The target is the antibiotic biosynthesis monooxygenase of Plesiomonas shigelloides.

Target sequence: MQDIYIATFIFQKKEYDGEFYALDDKIADYAKQSEGYLGDESYENPQTGQLINLYYWQGKQGMEDVIHNKLHGEAKSKQARWLNGYQVTISKLEAAYNDGVLPHPLAHIKPR

Starting antibody Fv, with heavy (HC) and light (LC) chains each numbered sequentially: VH: QVQLQESGPGLVAPSQSLSITCTVSGFSLTKFYVNWVRQPPGKGLEWLGMIQNVGYIFYNSALKSRLSISKDNSKSQVFLKMNSLHTDDTARYYCARTSLSNLGYWGQGTTLTVSS VL: DIVLTQSPASLSASVGETVTITCRASGNIEHRLAWYQQKQGKSPQLLVYSAFALADGVPSRFSGSGSGTQYSLKINSLQPEDFGSYYCQHNYNFPLTFGGGTKLEIK

Predicted starting complex, target first:
Amino acid sequence: MQDIYIATFIFQKKEYDGEFYALDDKIADYAKQSEGYLGDESYENPQTGQLINLYYWQGKQGMEDVIHNKLHGEAKSKQARWLNGYQVTISKLEAAYNDGVLPHPLAHIKPR
Amino acid sequence: QVQLQESGPGLVAPSQSLSITCTVSGFSLTKFYVNWVRQPPGKGLEWLGMIQNVGYIFYNSALKSRLSISKDNSKSQVFLKMNSLHTDDTARYYCARTSLSNLGYWGQGTTLTVSS
Amino acid sequence: DIVLTQSPASLSASVGETVTITCRASGNIEHRLAWYQQKQGKSPQLLVYSAFALADGVPSRFSGSGSGTQYSLKINSLQPEDFGSYYCQHNYNFPLTFGGGTKLEIK
């Protein structure tokens, strides 16, 4: 039984172009096919315009493959062109609770 | 590899309901989104809706009151239902899996004729 | 809802010519535009995503461009297999609307 890992990305938009969206689309496809991928969520803060993306994996390997690809490729070398800042956090899931109403990548995870 | 196949009734009377099944293989419905698109004979493509991996559903605004999309992850099936059919609903109906945030893999489509 | 208007609705051209199809959005879609090709009797196929990027296996004679509300698909050195219908679609917000299509016929 492998731990669940969460990568949380917060981006402050400066200016996005077609190259940004094409790269983001490729990374999203890569993530969906990575080992242990459970799902992802995307939110926008309406007051700041920040994008918040959360990705979920069973086990660490798929997460590391995606982060390495995303952090080392063209996106990393060009982030100042598109972003006025970013934050990435890597977390290990301690517990998950729900009432069964919301669709969620971890909706089937039971507390221990 | 990635395959999608639509199956439906072919011919339905007006005012009745449509039910079409999209059977998928080569990928998991717990990881990817599936869209429905239709094309009336000799006309363009019309997006009908999408069901996401975790179950959120989005619909074409004009058809929302008549459409229902659902899925069964364990059977690898996605379902399209449409109520109150009329002849304008005659079309080829496609299901398609998202790739590159767009419709990258398509089924062959199934034809629905609405006729009295 | 965002409306996509394609022009021309139909177009005839000879093999070897260069053609351009345009797609105008009723609002800014921030490069969130795709192009599809549909050959007669077949399912559509993704050609271009994010306004300019070619899907895998698409020949380099195809190119997409544009920004904001104005986008184009260009086909250099038209080949016999390029005739058919072309559709733009946005994925900026829901619903994901298509353009009306452009029928490309070879003279």

All structures and binding effects described here are computed predictions, not experimental findings.

The first variant carries LC F94Y, and the predicted effect is inconsequential. The substitution adds a hydroxyl to a ring in CDR-L3, but neither ring holds a steady contact with the target, so the new group probably has no partner there. The starting design remains the parent, the best design so far, from which the next variant is made.

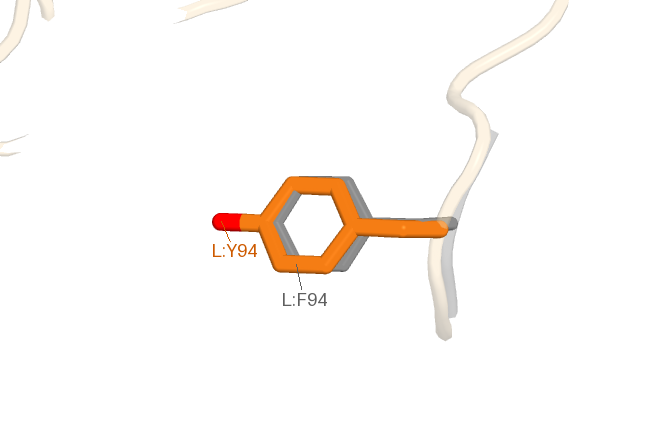
LC F94Y, with the old side chain gray and the new one orange; target residues, blue in the close-ups, are too distant to appear here. Each close-up shows one of several predicted models, with close polar atoms joined by dashes; the text follows the consensus of the predictions, so the two can differ.

Once HC V54A + HC L100R + LC S50T is made, the antibody is expected to grip the target far more loosely than the parent does. In the parent, HC V54 lies against the target's P103–P105 loop, HC L100 rests on its helix at D25, K26 and D29, and LC S50 hydrogen-bonds to target D25 and the A22 backbone. The variant cannot be placed reliably on the target, so the loss may arise at any of these sites.

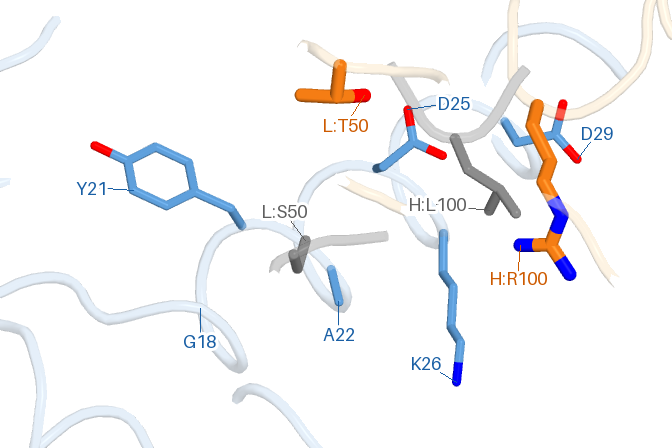
HC L100R + LC S50T beside target Y21, A22, D25, K26 and D29.

Consider HC Y56W + LC Y49F, which is predicted to improve binding. In CDR-H2, tryptophan meets target P103 as tyrosine did, and its broader ring may cover the proline better. In the LC framework, residue 49 gives up its hydroxyl and keeps its contact with target A22, though in this model it no longer meets D25. Either substitution could account for the gain, and both pass into the new parent.

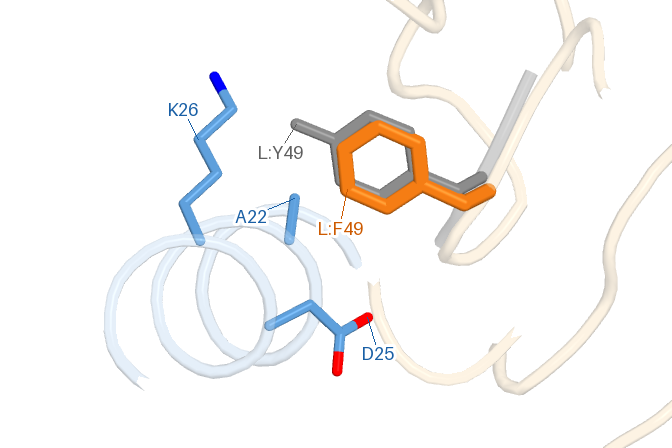
LC Y49F with target A22, D25 and K26.

HC F32Y + HC G55H + HC S99D is modelled as a much worse binder. The parent's HC F32 leans on target K32, HC G55 grazes target P103, and HC S99 hydrogen-bonds to target D29. No dependable arrangement emerges for the variant. An aspartate facing D29 would plausibly be repelled, although a histidine in place of the flexible glycine could also strain CDR-H2.

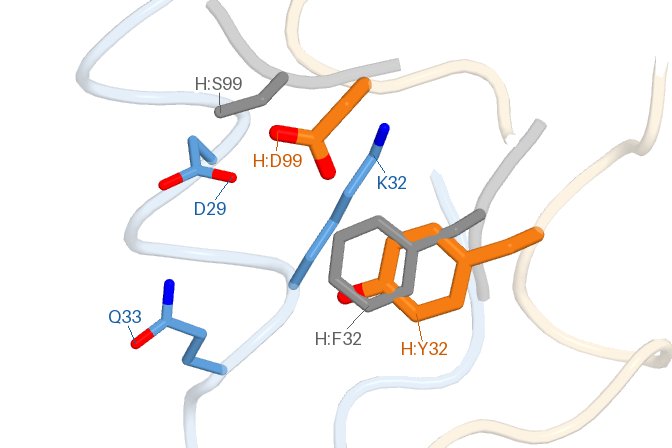
HC F32Y + HC S99D near target D29, K32 and Q33.

Given HC W56G, predicted binding drops sharply. Glycine only brushes target P103, where the indole made a substantial contact, and added packing between LC E30 and target Y21 does not compensate. This single substitution isolates the importance of HC 56. The likely reason is that an aromatic face suits the nonpolar ring of proline, though glycine may also loosen the loop. The parent keeps its tryptophan.

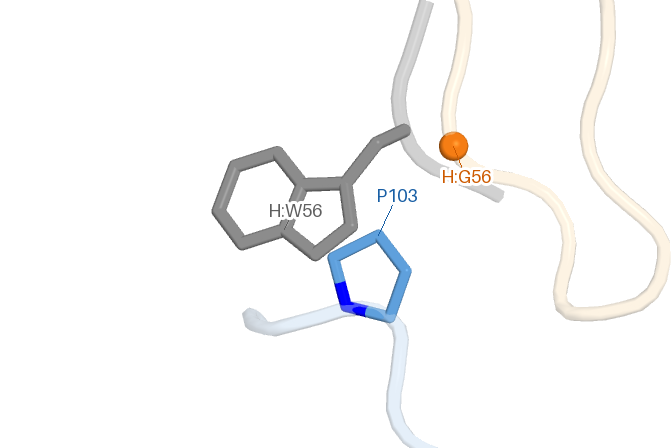
HC W56G opposite target P103.

The computed effect of HC V54T + HC W56S is a large reduction in target engagement. Both CDR-H2 positions meet target P103 in the parent, and HC V54 also reaches target H104 and P105. The variant has no trustworthy bound structure. Losing the indole again is a plausible cause, but threonine also puts a hydroxyl where valine offers the prolines a methyl group.

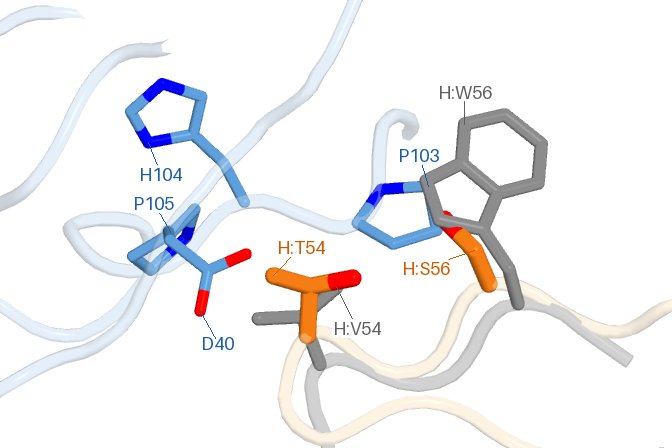
HC V54T + HC W56S with target D40, P103, H104 and P105.

For HC T30P + HC V54I + HC S99P, the predicted verdict is strongly detrimental. HC T30 makes only glancing contact with target L38 in the parent, whereas the other two positions are firmly engaged. Proline at HC 99 removes the hydroxyl that can bond to target D29, either proline may distort its loop, and isoleucine may crowd target P103–P105. Without a reliable model of this complex, these remain conjectures.

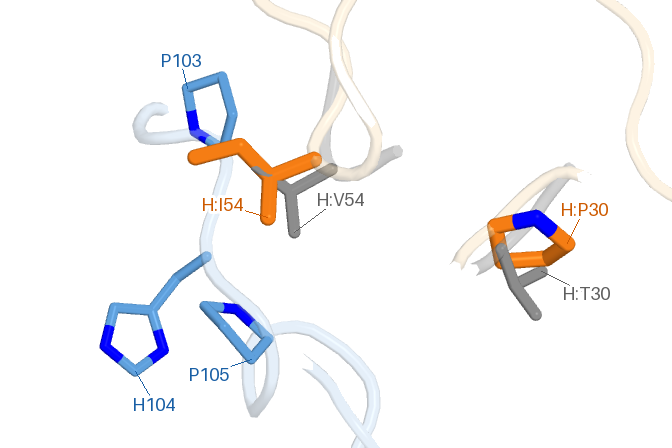
HC V54I + HC T30P, laid onto the parent's pose, with target P103, H104 and P105.

With LC E30D + LC H31Y in place, the antibody is expected to hold the target about as tightly as the parent does. In CDR-L1, the shorter aspartate hydrogen-bonds to target Y21 and packs against it, but lacks the glutamate's salt bridge to target K13. Tyrosine keeps the histidine's contacts with target D17 and G18 and adds Y21. A loss and a gain may cancel, or both may be minor. The parent is unchanged.

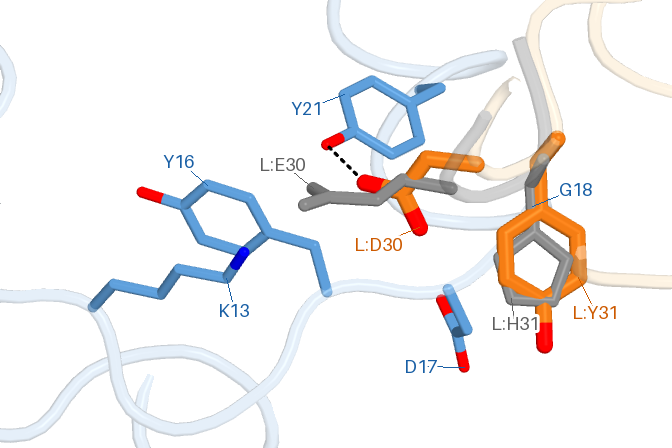
LC E30D + LC H31Y among target K13, D17, G18 and Y21.

Now take HC K31R, which strengthens predicted binding. Lysine at this CDR-H1 position lies against target Y37. Arginine preserves that contact and adds hydrogen bonds to the backbone of target K32 and S34, while neighboring HC F32 gains contact with target Q33. The charge is the same, so the benefit probably comes from the guanidinium group, which can donate to several carbonyls where the target helix ends. This variant becomes the parent.

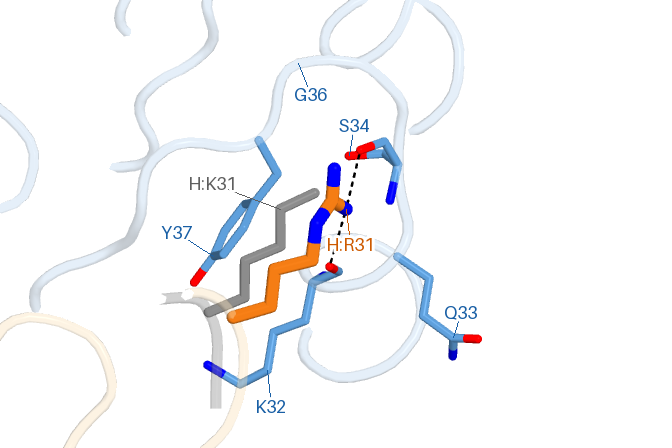
HC K31R with target K32, Q33, S34, G36 and Y37.

HC N53K + LC F49Y is, by prediction, a far poorer binder. The parent's HC N53 skims target Y37, L38 and G39, and LC F49 sits against target A22 and K26. The variant's placement is uncertain. Because tyrosine at LC 49 is compatible with the starting complex, suspicion falls more on the long, charged lysine in CDR-H2, but the pair does not separate their effects.

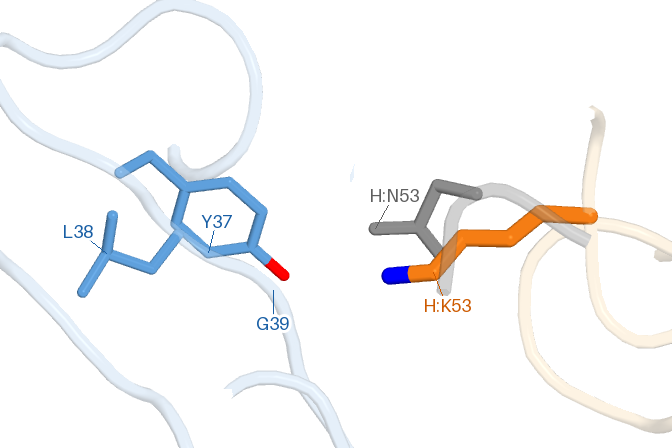
HC N53K beside target Y37, L38 and G39.

With HC T30R + LC H31Y + LC F52I, modelled binding rises. HC R30 just reaches target L38, where threonine has no steady contact in the parent. LC Y31 again adds target Y21 to D17 and G18, this time with LC E30 retained. In CDR-L2, isoleucine keeps target G18 but gives up the phenylalanine's contacts with E19 and A22, while nearby LC S50 gains a hydrogen bond to the target Y21 backbone. A closer fit around Y21 may explain the gain, though no one substitution can be credited. All three enter the parent.

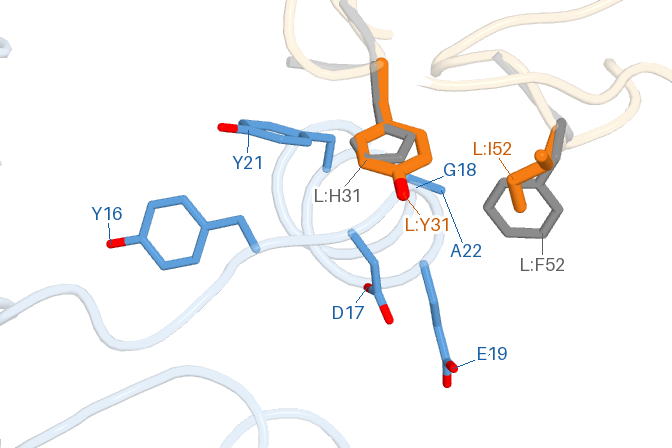
LC H31Y + LC F52I against target D17, G18, E19, Y21 and A22.

Under HC S99H + LC E30S + LC R32M, computed engagement is greatly reduced relative to the parent. The replaced side chains supply a hydrogen bond to target D29 (HC S99), the salt bridge to target K13 (LC E30) and contacts with target Y21 (both LC residues). No convincing complex is found. Serine cannot form the salt bridge and histidine may be too bulky beside D29, but their shares of the loss, and that of methionine, are unknown.

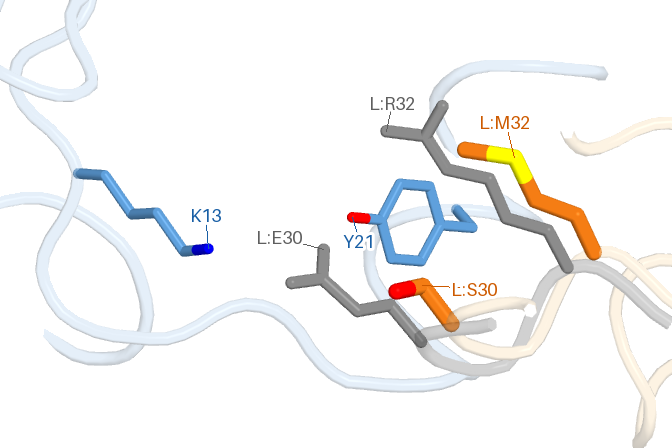
LC E30S + LC R32M with target K13 and Y21.

The prediction for HC R30I + HC L100V + LC F49R is markedly detrimental. In CDR-H3, leucine covers target D25, K26 and D29 and bonds to D29 through its backbone, whereas the shorter valine merely grazes D25, A28 and D29. Arginine at LC 49 trades the ring's packing on target A22, D25 and K26 for a faint touch on D25, and HC I30 loses the marginal contact with target L38. A new hydrogen bond from HC N102 to target D25 apparently cannot make up for uncovering the helix.

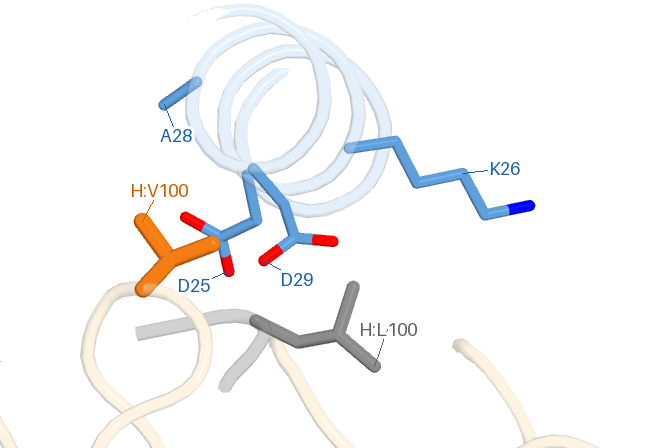
HC L100V facing target D25, K26, A28 and D29.

After HC R31W + LC S50G, the expected grip is much looser than the parent's. Tryptophan is unlikely to reproduce the arginine's bonds to the backbone of target K32 and S34, and glycine lacks the hydroxyl of a serine that bonds to target Y21, A22 and D25. The variant yields no credible pose, so lost hydrogen bonding is only an inferred cause.

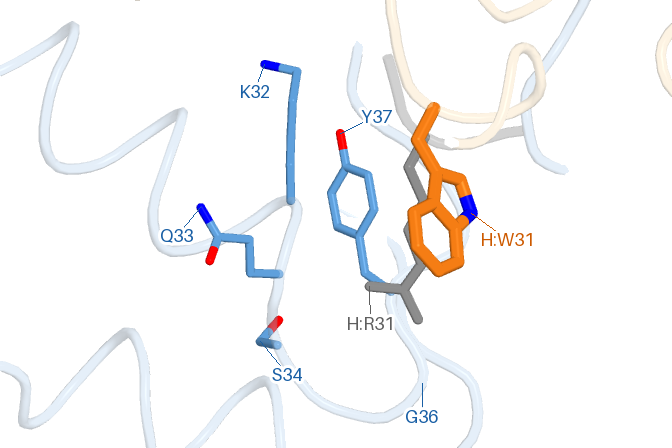
HC R31W near target K32, Q33, S34 and Y37.

Consider HC W56Y + LC Y31H + LC I52F, which is predicted to worsen binding. All three restore starting residues. HC Y56 still meets target P103, LC H31 meets target D17, G18 and Y21, and LC F52 regains target E19 and A22. HC R31 adds a bond to the target Q33 backbone, while LC S50 loses its bond to the target Y21 backbone. That loss or the smaller ring at HC 56 may matter, but the contacts do not clearly explain the decline.

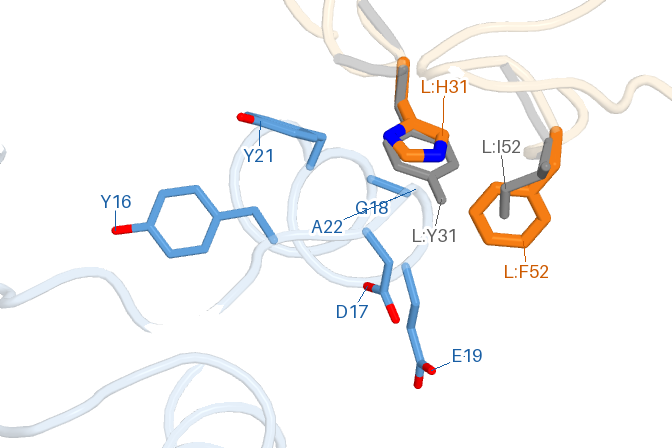
LC Y31H + LC I52F with target D17, G18, E19, Y21 and A22.

HC F32Y + HC N53H + LC Y31F is computed to be a weaker binder. HC Y32 keeps target K32 but loses Q33. HC H53 replaces the asparagine's light contacts with a hydrogen bond to the target D40 backbone, and LC F31 meets the same target residues as tyrosine. The new bond may come at a cost in fit, or the added or removed hydroxyl may be responsible; the contacts do not settle which.

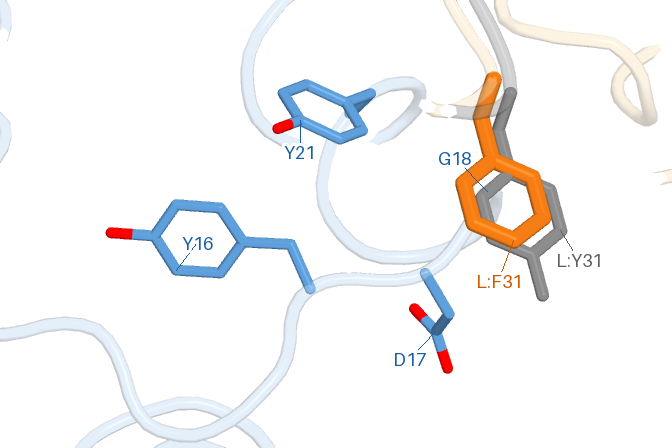
LC Y31F beside target Y16, D17, G18 and Y21.

The best design overall carries HC T30R + HC K31R + HC Y56W + LC H31Y + LC Y49F + LC F52I. Its interface is modelled with confidence, and it is predicted to bind far better than the starting antibody.

Final sequence: VH: QVQLQESGPGLVAPSQSLSITCTVSGFSLRRFYVNWVRQPPGKGLEWLGMIQNVGWIFYNSALKSRLSISKDNSKSQVFLKMNSLHTDDTARYYCARTSLSNLGYWGQGTTLTVSS VL: DIVLTQSPASLSASVGETVTITCRASGNIEYRLAWYQQKQGKSPQLLVFSAIALADGVPSRFSGSGSGTQYSLKINSLQPEDFGSYYCQHNYNFPLTFGGGTKLEIK

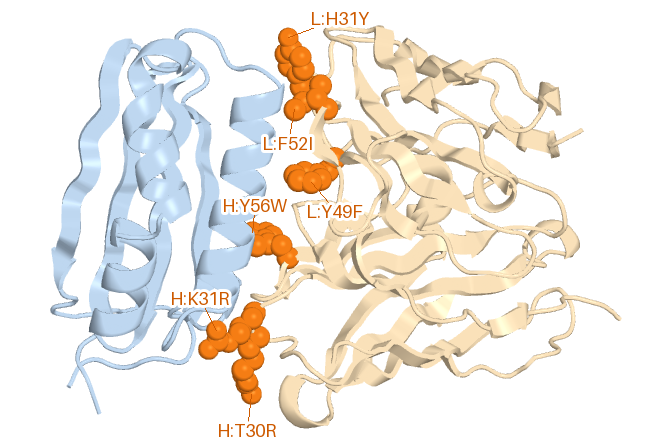
The final complex, with the target pale blue, the antibody pale orange and side chains that differ from the start as orange spheres.

Along the target helix from Y21 to D29, the predictions favor nonpolar cover from HC L100 and LC F49, together with small hydrogen-bonding side chains: HC S99 for target D29, and HC S101 and LC S50 for target D25. At the start of that helix they favor LC Y31 and LC I52 over target G18, LC R32 against target Y21, and glutamate at LC 30 to reach target K13. At its far end they favor arginine at HC 31 for the target backbone, with HC F32 alongside. The target's P103–P105 loop is best served by HC V54 and a large aromatic at HC 56.

Single substitutions support the choices at HC 31 and HC 56, while the other preferences rest on contacts and combined changes. The predictions argue against stripping the ring from HC 56, shortening or charging HC L100, replacing HC S99 or LC S50, and enlarging HC N53. They also caution against judging a variant by one new hydrogen bond, since several that gain one are still predicted to bind less well.